# Recognition of Holo-[acyl-carrier-protein] Synthase by an Antibody Fv

A surface that mixes charged side chains, aromatic rings and exposed backbone asks a binder to supply several kinds of chemistry at once, while paying for the water it displaces. This site on holo-[acyl-carrier-protein] synthase from Lactobacillales poses that problem across its helices, strand residues and a glycine-rich loop. All structures and binding effects described here are model predictions, not experimental findings.

Target sequence: MVFGTGVDNVELSRIQKALTRSERFVEQVLTAVELEKYNSFQSTARKTEFLAGRWAAKEAFSKAYGTGFGKALGMHDLEIKNDELGKPFFTKHPFDGQVHLSISHSNLEAVAFVVLEKN

Starting Fv: VH: QVELVQSGAEVKKPGESLKISCKGSGYTFTDRNIGWVRQAPGKGLEWMGIIYPRHDLTRYSPSFQGQVTISADKSISTAYLQWSSLKASDTAMYYCATVPRDGRGLEYWGQGTLVTVSS VL: DIALTQPASVSGSPGQSITISCTGTSSDVFELFYVSWYQQHPGKAPKLMIYDDNKRPSGVSNRFSGSKSGNTASLTISGLQAEDEADYYCSSLDYFNNYFVFGGGTKLTVL

Modelled complex:
């Protein structure tokens, strides 16, 4: 049974601006595990794309969950990794059920789609 | 169509208790969250807190933590704001408003409940 | 915590365009926070005019538009009419400190 769905998109330029204006932005969004992956990228373009994807995914989760971000759900309550085939999935989240995630990018924006499914 | 109807104006003395209500109709009650906003006479809008009916969660802004109780009865599609001991400084207009599951605004507002606390 | 600063008042003549600003004190990430705008006539409940920085709810005139650049969001009212005279509030959710925050409000006077 579908509990909720969420979609979010974010312009890469908005992420780039936040990166140039805030030294803490990356750490506020990413968990330590995600930050390790972020720091493994060589180019600013790849770092921006990765961060935008994680932002969109976490936003999409908050919409599917039905709370938005705030006291009920923080950015670090969510963590995303990639499997061996590069498919992203949530490794940390508060939902009691299955979480399905898809992330896509263009040269202009990142888009994420989340489905929360109860057993 | 979504509608929030609040209980009528109240005139109270300091130290008295009060519970005001906000009844939702035109939607499935657990599909939207309910926020409470205070407006003291001649002043601006203040965020008080939110209830997430689908999660049975309530969260408060720091200024209102421990000062009021926000609750809901899902069986009658009603949210509540209550005080155990009113103060004169609680004199204000109190609004409830829907917050969509994505958390990005206060879509539909109740008509307000004026609470006057004077000795 | 983020604070939202609005001018106390603005004024304009019928037919003109006016802009109301809303500036976030945490400029580091304000660009990523979504801003909403509310209109409140005296004695009435607020009404949502803009959400997600620049989107209008159904039933809101296209004379109202929102934008955001850097640490400043703006509400623009074109073709100003007498009934636009009201108080206007911006609001945002600070994702990292977790509160909805309202600006202090701007009184729009139509001369």
């Amino acid at each position: 049974m579908v509990f909720g769905t969420g979609v979010d998109n974010v312009e890469l330029s908005r992420i780039q601006k936040a990166l140039t204006r805030s030294e803490r932005f990356v750490e506020q969004v990413l968990t330590a595990v995600e930050l390790e992956k972020y720091n493994s990228f060589q180019s600013t373009a790849r770092k921006t794309e990765f961060l935008a994807g994680r932002w969109a995914a976490k936003e999409a989760f908050s919409k599917a969950y039905g709370t938005g971000f705030g006291k009920a759900l923080g950015m670090h309550d969510l963590e995303i990794k990639n499997d061996e085939l590069g498919k992203p999935f949530f490794t940390k989240h508060p939902f009691d059920g299955q979480v399905h995630l898809s992330i896509s990018h263009s040269n202009l924006e990142a888009v994420a789609f989340v489905v929360l499914e109860k057993n | 169509q979504v509608e929030l109807v609040q209980s009528g104006a109240e005139v109270k003395k300091p130290g008295e208790s009060l519970k005001i209500s906000c009844k939702g109709s035109g939607y499935t009650f657990t599909d939207r969250n309910i926020g409470w906003v205070r407006q003291a006479p001649g002043k601006g809008l203040e965020w008080m807190g939110i209830i997430y009916p689908r999660h049975d969660l309530t969260r408060y802004s720091p200024s209102f933590q421990g000062q009021v109780t926000i609750s809901a009865d899902k069986s009658i599609s009603t949210a509540y704001l209550q005080w155990s001991s009113l103060k004169a400084s609680d004199t204000a207009m109190y609004y409830c408003a829907t917050v969509p599951r994505d958390g990005r605004g206060l879509e539909y507002w109740g008509q307000g409940t004026l609470v006057t606390v004077s000795s | 915590d983020i604070a939202l600063t609005q001018p106390a008042s603005v004024s304009g003549s019928p037919g003109q365009s006016i802009t109301i600003s809303c500036t976030g004190t945490s400029s580091d990430v304000f660009e990523l926070f979504y801003v909403s705008w509310y209109q409140q006539h005296p004695g009435k409940a607020p009404k949502l005019m803009i959400y997600d920085d620049n989107k209008r709810p159904s039933g809101v005139s296209n004379r109202f538009s929102g934008s955001k650049s850097g640490n400043t969001a703006s509400l623009t009212i074109s073709g100003l009419q007498a009934e636009d005279e009201a108080d206007y509030y911006c609001s945002s959710l600070d994702y990292f400190n977790n509160y909805f925050v309202f600006g202090g409000g701007t009184k729009l006077t139509v001369l």

Binder residues carry the prefix HC (heavy chain) or LC (light chain). Numbering runs sequentially along each chain. Each mutant is built on and compared with the current lead, initially the starting Fv.

## HC p.Asp102Ala

Following HC p.Asp102Ala, predicted binding is reduced, and the starting Fv remains the lead. The CDR-H3 aspartate rests against target Lys63, where its negative charge may be useful. The mutant cannot be placed reliably on the target, so this explanation is tentative.

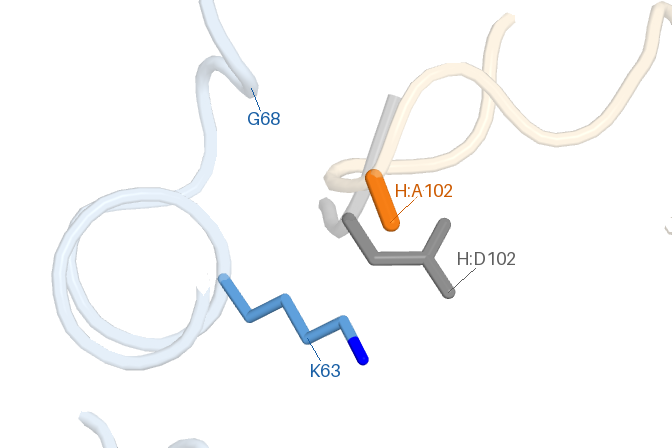
HC p.Asp102Ala near target Lys63 and Gly68, with the old side chain gray, the new one orange and target residues blue. Each close-up shows one of several predicted models, with close polar atoms joined by dashes; the text counts only contacts that most of the models share.

## LC p.Leu93Val

With LC p.Leu93Val, binding is expected to increase, and this mutant becomes the current lead. Both side chains only graze target Phe69 from CDR-L3, so the contacts do not explain the gain.

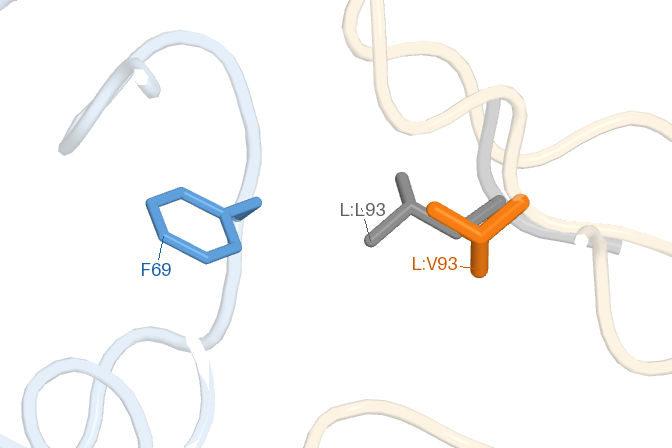
LC p.Leu93Val beside target Phe69.

## HC p.Arg59Asn

The affinity of HC p.Arg59Asn is estimated to be lower than that of the current lead, so arginine stays. This CDR-H2 residue hydrogen-bonds to the backbone of target Lys71 and lies against that lysine and target Ala72. Asparagine merely brushes target Gly70 and Lys71, and is probably too short to keep the bond.

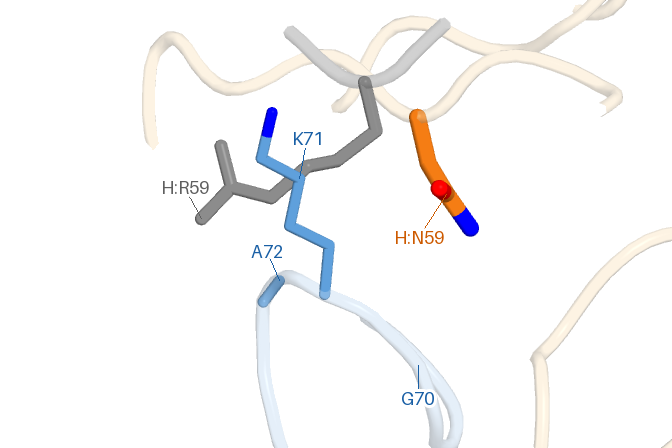
HC p.Arg59Asn with target Gly70, Lys71 and Ala72.

## HC p.His55Tyr

Against the current lead, HC p.His55Tyr likely ties on predicted binding and is not adopted. Both residues contact target Tyr65 and hydrogen-bond to its backbone. Tyrosine trades contact with target Phe3 for target Thr67, while HC Arg54 loses its hydrogen bond to the target Phe3 backbone. The changes appear to balance.

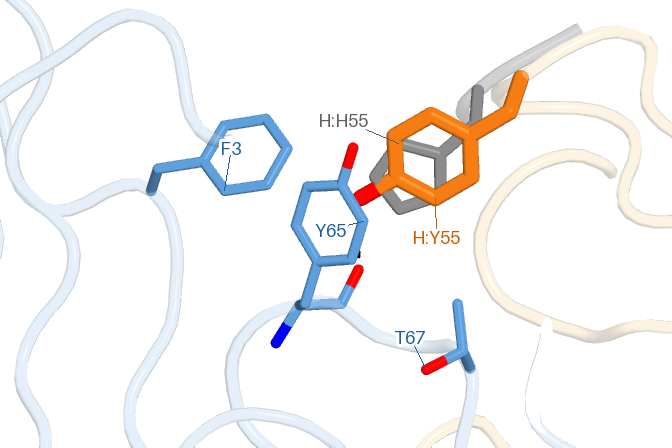
HC p.His55Tyr with target Phe3, Tyr65 and Thr67.

## LC p.Phe96Gln

Following LC p.Phe96Gln, modelled binding is reduced, and phenylalanine is retained. Its ring nestles among target Phe25, Gln28, Val29 and Trp55, whereas glutamine makes only marginal contact with target Gln28. A polar amide presumably suits this largely hydrophobic patch poorly.

CDR-L1 also responds. LC Asp28 gains a salt bridge to target Arg24, but LC Val29 parts from target Ala18 and Phe25, and LC Glu31 loses its backbone hydrogen bond to target Arg14.

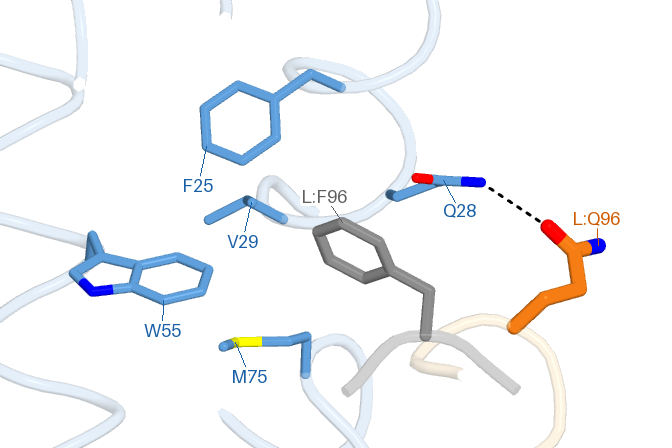
LC p.Phe96Gln among target Phe25, Gln28, Val29, Trp55 and Met75.

## LC p.Glu31Trp and LC p.Tyr95Phe

Once LC p.Glu31Trp and LC p.Tyr95Phe are combined, binding is expected to decrease sharply, and neither is kept. In the lead, LC Glu31 forms a salt bridge with target Arg21 and hydrogen-bonds through its backbone to target Arg14, while LC Tyr95 leans on target Phe69. The mutant yields no dependable bound structure. The lost charge, the bulky indole or the missing hydroxyl could each contribute, and their effects cannot be separated.

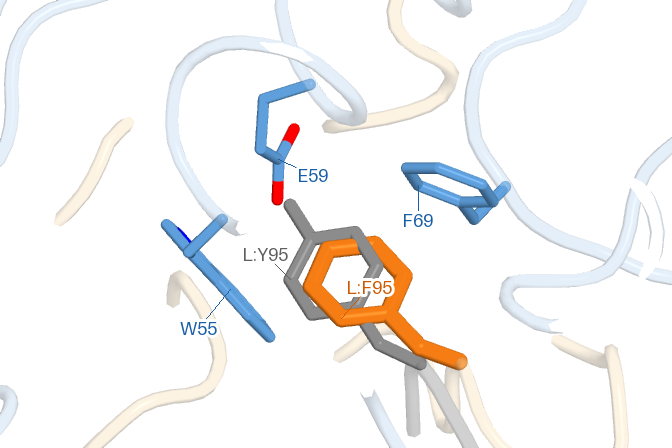
LC p.Tyr95Phe with target Trp55, Glu59 and Phe69.

## HC p.Arg54Ile

The affinity of HC p.Arg54Ile is estimated to be higher, making this mutant the current lead. Isoleucine keeps contact with target Phe3 but gives up arginine's hydrogen bond to that residue's backbone. A nonpolar side chain may cover the ring without the cost of desolvating a charge. New contacts elsewhere may also help: HC Trp47 meets target Phe69, HC Tyr52 hydrogen-bonds to the backbone of that phenylalanine, and LC Glu31 settles against target Arg14.

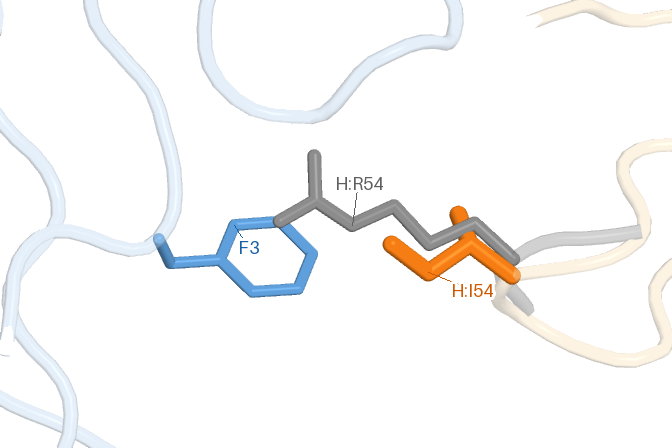
HC p.Arg54Ile beside target Phe3.

## LC p.Asp53Ile

Against the current lead, LC p.Asp53Ile likely loses on computed binding and is set aside. The CDR-L2 aspartate forms a salt bridge with target Arg14, whereas isoleucine finds no lasting partner. Loss of the ion pair is the simplest explanation.

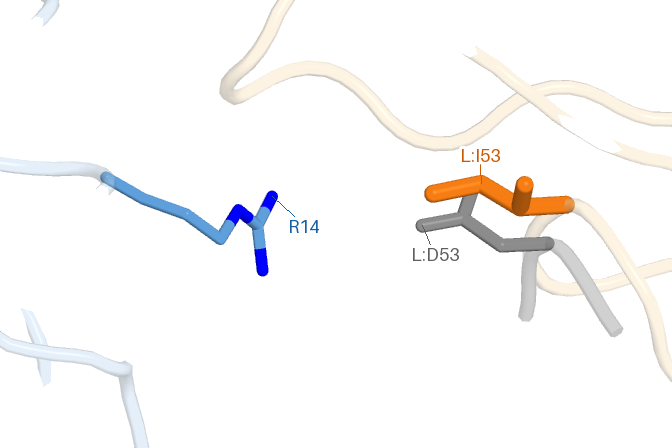
LC p.Asp53Ile beside target Arg14.

## LC p.Asn98Gly

Following LC p.Asn98Gly, predicted binding is enhanced, and the substitution joins the lead. Asparagine rests against target Lys71, while glycine forms a backbone-to-backbone hydrogen bond with it. Removing the side chain plausibly lets the two main chains approach.

HC Arg59 also shifts its hydrogen bond from the backbone of target Ala72 to that of target Lys71, and HC Arg101 gains a main-chain hydrogen bond with target Thr67. The contacts of HC Trp47 and HC Tyr52 with target Phe69 disappear.

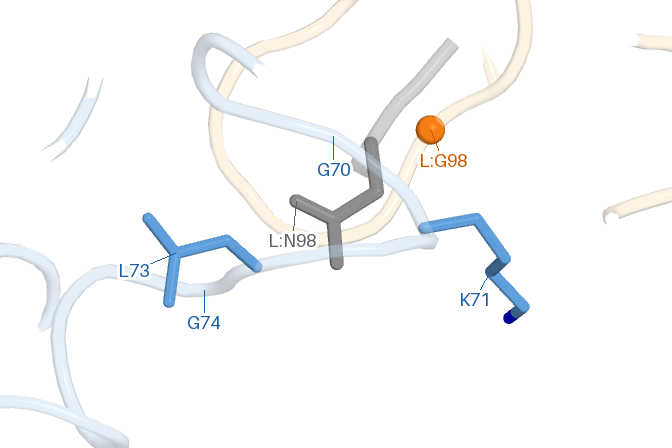
LC p.Asn98Gly with target Gly70, Lys71, Leu73 and Gly74.

## LC p.Asn97Ser

With LC p.Asn97Ser, binding is expected to stay level, and the current lead is unchanged. Asparagine only skims target Lys71, whereas serine hydrogen-bonds to it through its own backbone. That gain may be offset by the loss of hydrogen bonds from LC Gly98 to the same lysine and from LC Asp28 to target Ser22. LC Lys68 also comes near the like-charged target Arg14.

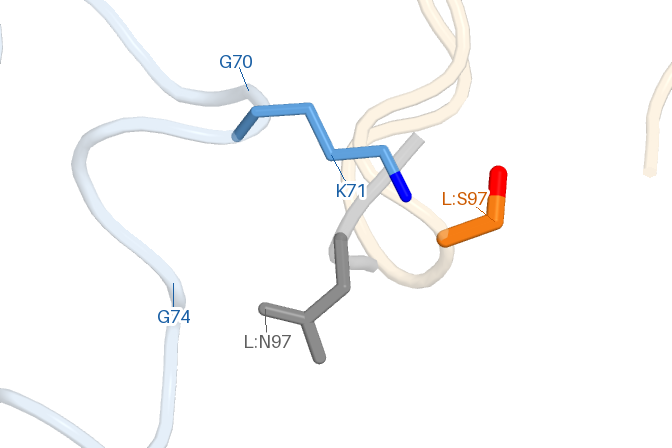
LC p.Asn97Ser with target Gly70, Lys71 and Gly74.

## LC p.Asp94Tyr

The affinity of LC p.Asp94Tyr is estimated to be far lower than that of the current lead, so aspartate stays. It has only a glancing contact with target Gly70, and tyrosine makes no persistent contact. In the mutant, however, LC Asp28 leaves target Ser22 and LC Glu31 loses its salt bridge to target Arg21. The aspartate may therefore support the arrangement of the light-chain loops, since its direct contact hardly explains so large a change.

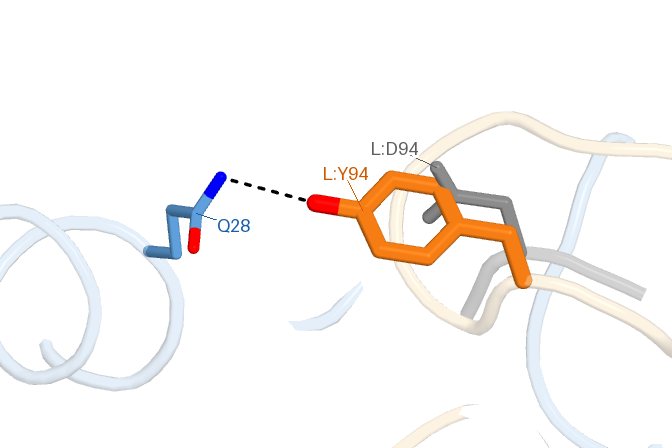
LC p.Asp94Tyr with target Gln28.

## LC p.Asn97Ser and LC p.Tyr99Glu

Against the current lead, the pairing of LC p.Asn97Ser with LC p.Tyr99Glu likely wins on predicted binding, and both are carried forward. LC Glu99 preserves tyrosine's contact with target Lys71 and adds a salt bridge, while LC Ser97 only grazes that lysine. Elsewhere, LC Phe96 gains contact with target Trp55, and LC Asp28 loses its hydrogen bond to target Ser22. Because serine alone ties on the same background, the glutamate probably supplies the gain, although cooperation remains possible.

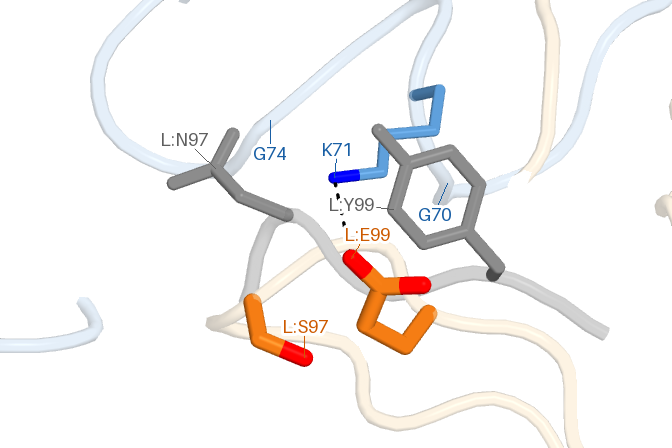
LC p.Tyr99Glu and LC p.Asn97Ser with target Gly70, Lys71 and Gly74.

## HC p.His55Trp and LC p.Tyr34Asn

Following HC p.His55Trp together with LC p.Tyr34Asn, modelled binding is reduced, and neither is adopted. Tryptophan retains histidine's interactions with target Phe3 and Tyr65 and also reaches target Phe95. Asparagine gives up tyrosine's faint contacts with target Arg14 and Glu59. Meanwhile, LC Asp28 moves from target Ser22 to target Arg21, and LC Lys68 approaches the positive charge of target Arg14. Neither substitution can be assigned the loss on its own.

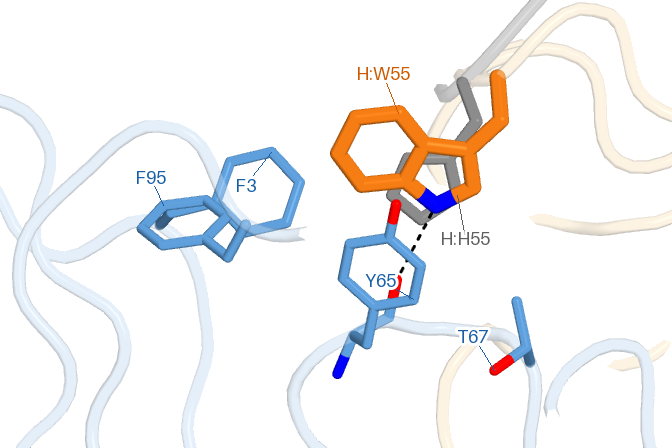
HC p.His55Trp with target Phe3, Tyr65, Thr67 and Phe95.

## LC p.Gly98His

Once LC p.Gly98His is introduced, binding is expected to decrease greatly, and glycine is retained. Histidine touches target Lys71, Leu73 and Gly74 and hydrogen-bonds to the leucine's backbone, while HC Trp47, Tyr52 and Val99 gain contacts with target Phe69.

However, glycine's main-chain bond to target Lys71 disappears, as do those from HC Arg101 to target Thr67 and Gly68 and the hydrogen bond from LC Tyr95 to target Glu59. The added bulk apparently disturbs a network that the new contacts cannot replace.

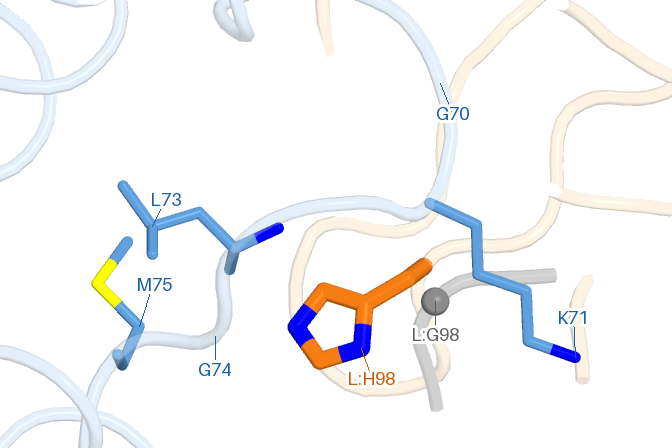
LC p.Gly98His with target Gly70, Lys71, Leu73, Gly74 and Met75.

## The resulting Fv

The highest-ranked design combines HC p.Arg54Ile with LC p.Leu93Val, p.Asn97Ser, p.Asn98Gly and p.Tyr99Glu. It is predicted to bind far better than the starting Fv, and its interface is modelled with confidence.

Final Fv: VH: QVELVQSGAEVKKPGESLKISCKGSGYTFTDRNIGWVRQAPGKGLEWMGIIYPIHDLTRYSPSFQGQVTISADKSISTAYLQWSSLKASDTAMYYCATVPRDGRGLEYWGQGTLVTVSS VL: DIALTQPASVSGSPGQSITISCTGTSSDVFELFYVSWYQQHPGKAPKLMIYDDNKRPSGVSNRFSGSKSGNTASLTISGLQAEDEADYYCSSVDYFSGEFVFGGGTKLTVL

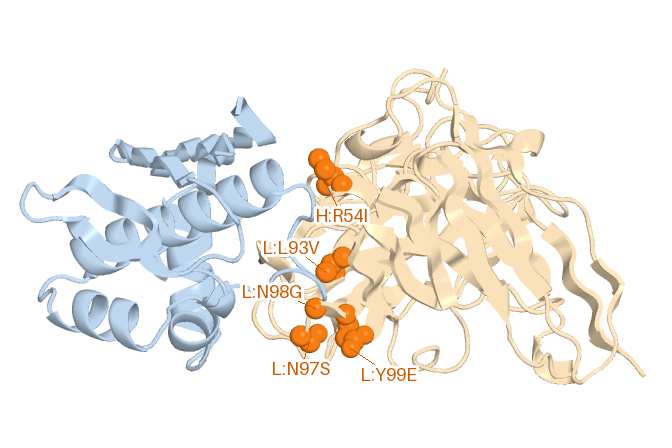
The whole final complex, with the target pale blue, the binder pale orange and side chains that differ from the start as orange spheres.

## What the predictions favor

On the target's helices, the predictions favor hydrophobic contact flanked by acids. Aromatic LC Phe96 covers the patch around target Phe25 and Trp55, accompanied by LC Val29, Leu32 and Tyr95. LC Glu31 pairs with target Lys17 and Arg21, although its contribution is never isolated. LC Asp53 is preferred to isoleucine, even though its salt bridge is not among the final contacts.

Along the glycine-rich loop, they favor hydrogen bonds to the target backbone, supplied by long HC Arg59, by HC Arg101 and by LC Gly98, which has no side chain to accommodate. An acid at LC position 99 complements target Lys71. Beside target Phe3, nonpolar isoleucine suits HC position 54, and histidine or tyrosine serves at HC position 55.

The predictions disfavor bulk at LC position 98, a polar amide at LC position 96, and shortening HC Arg59 or HC Asp102. They also prefer LC Val93 and LC Asp94 to the larger residues compared with them, so scant contact with the target does not make a position safe to change.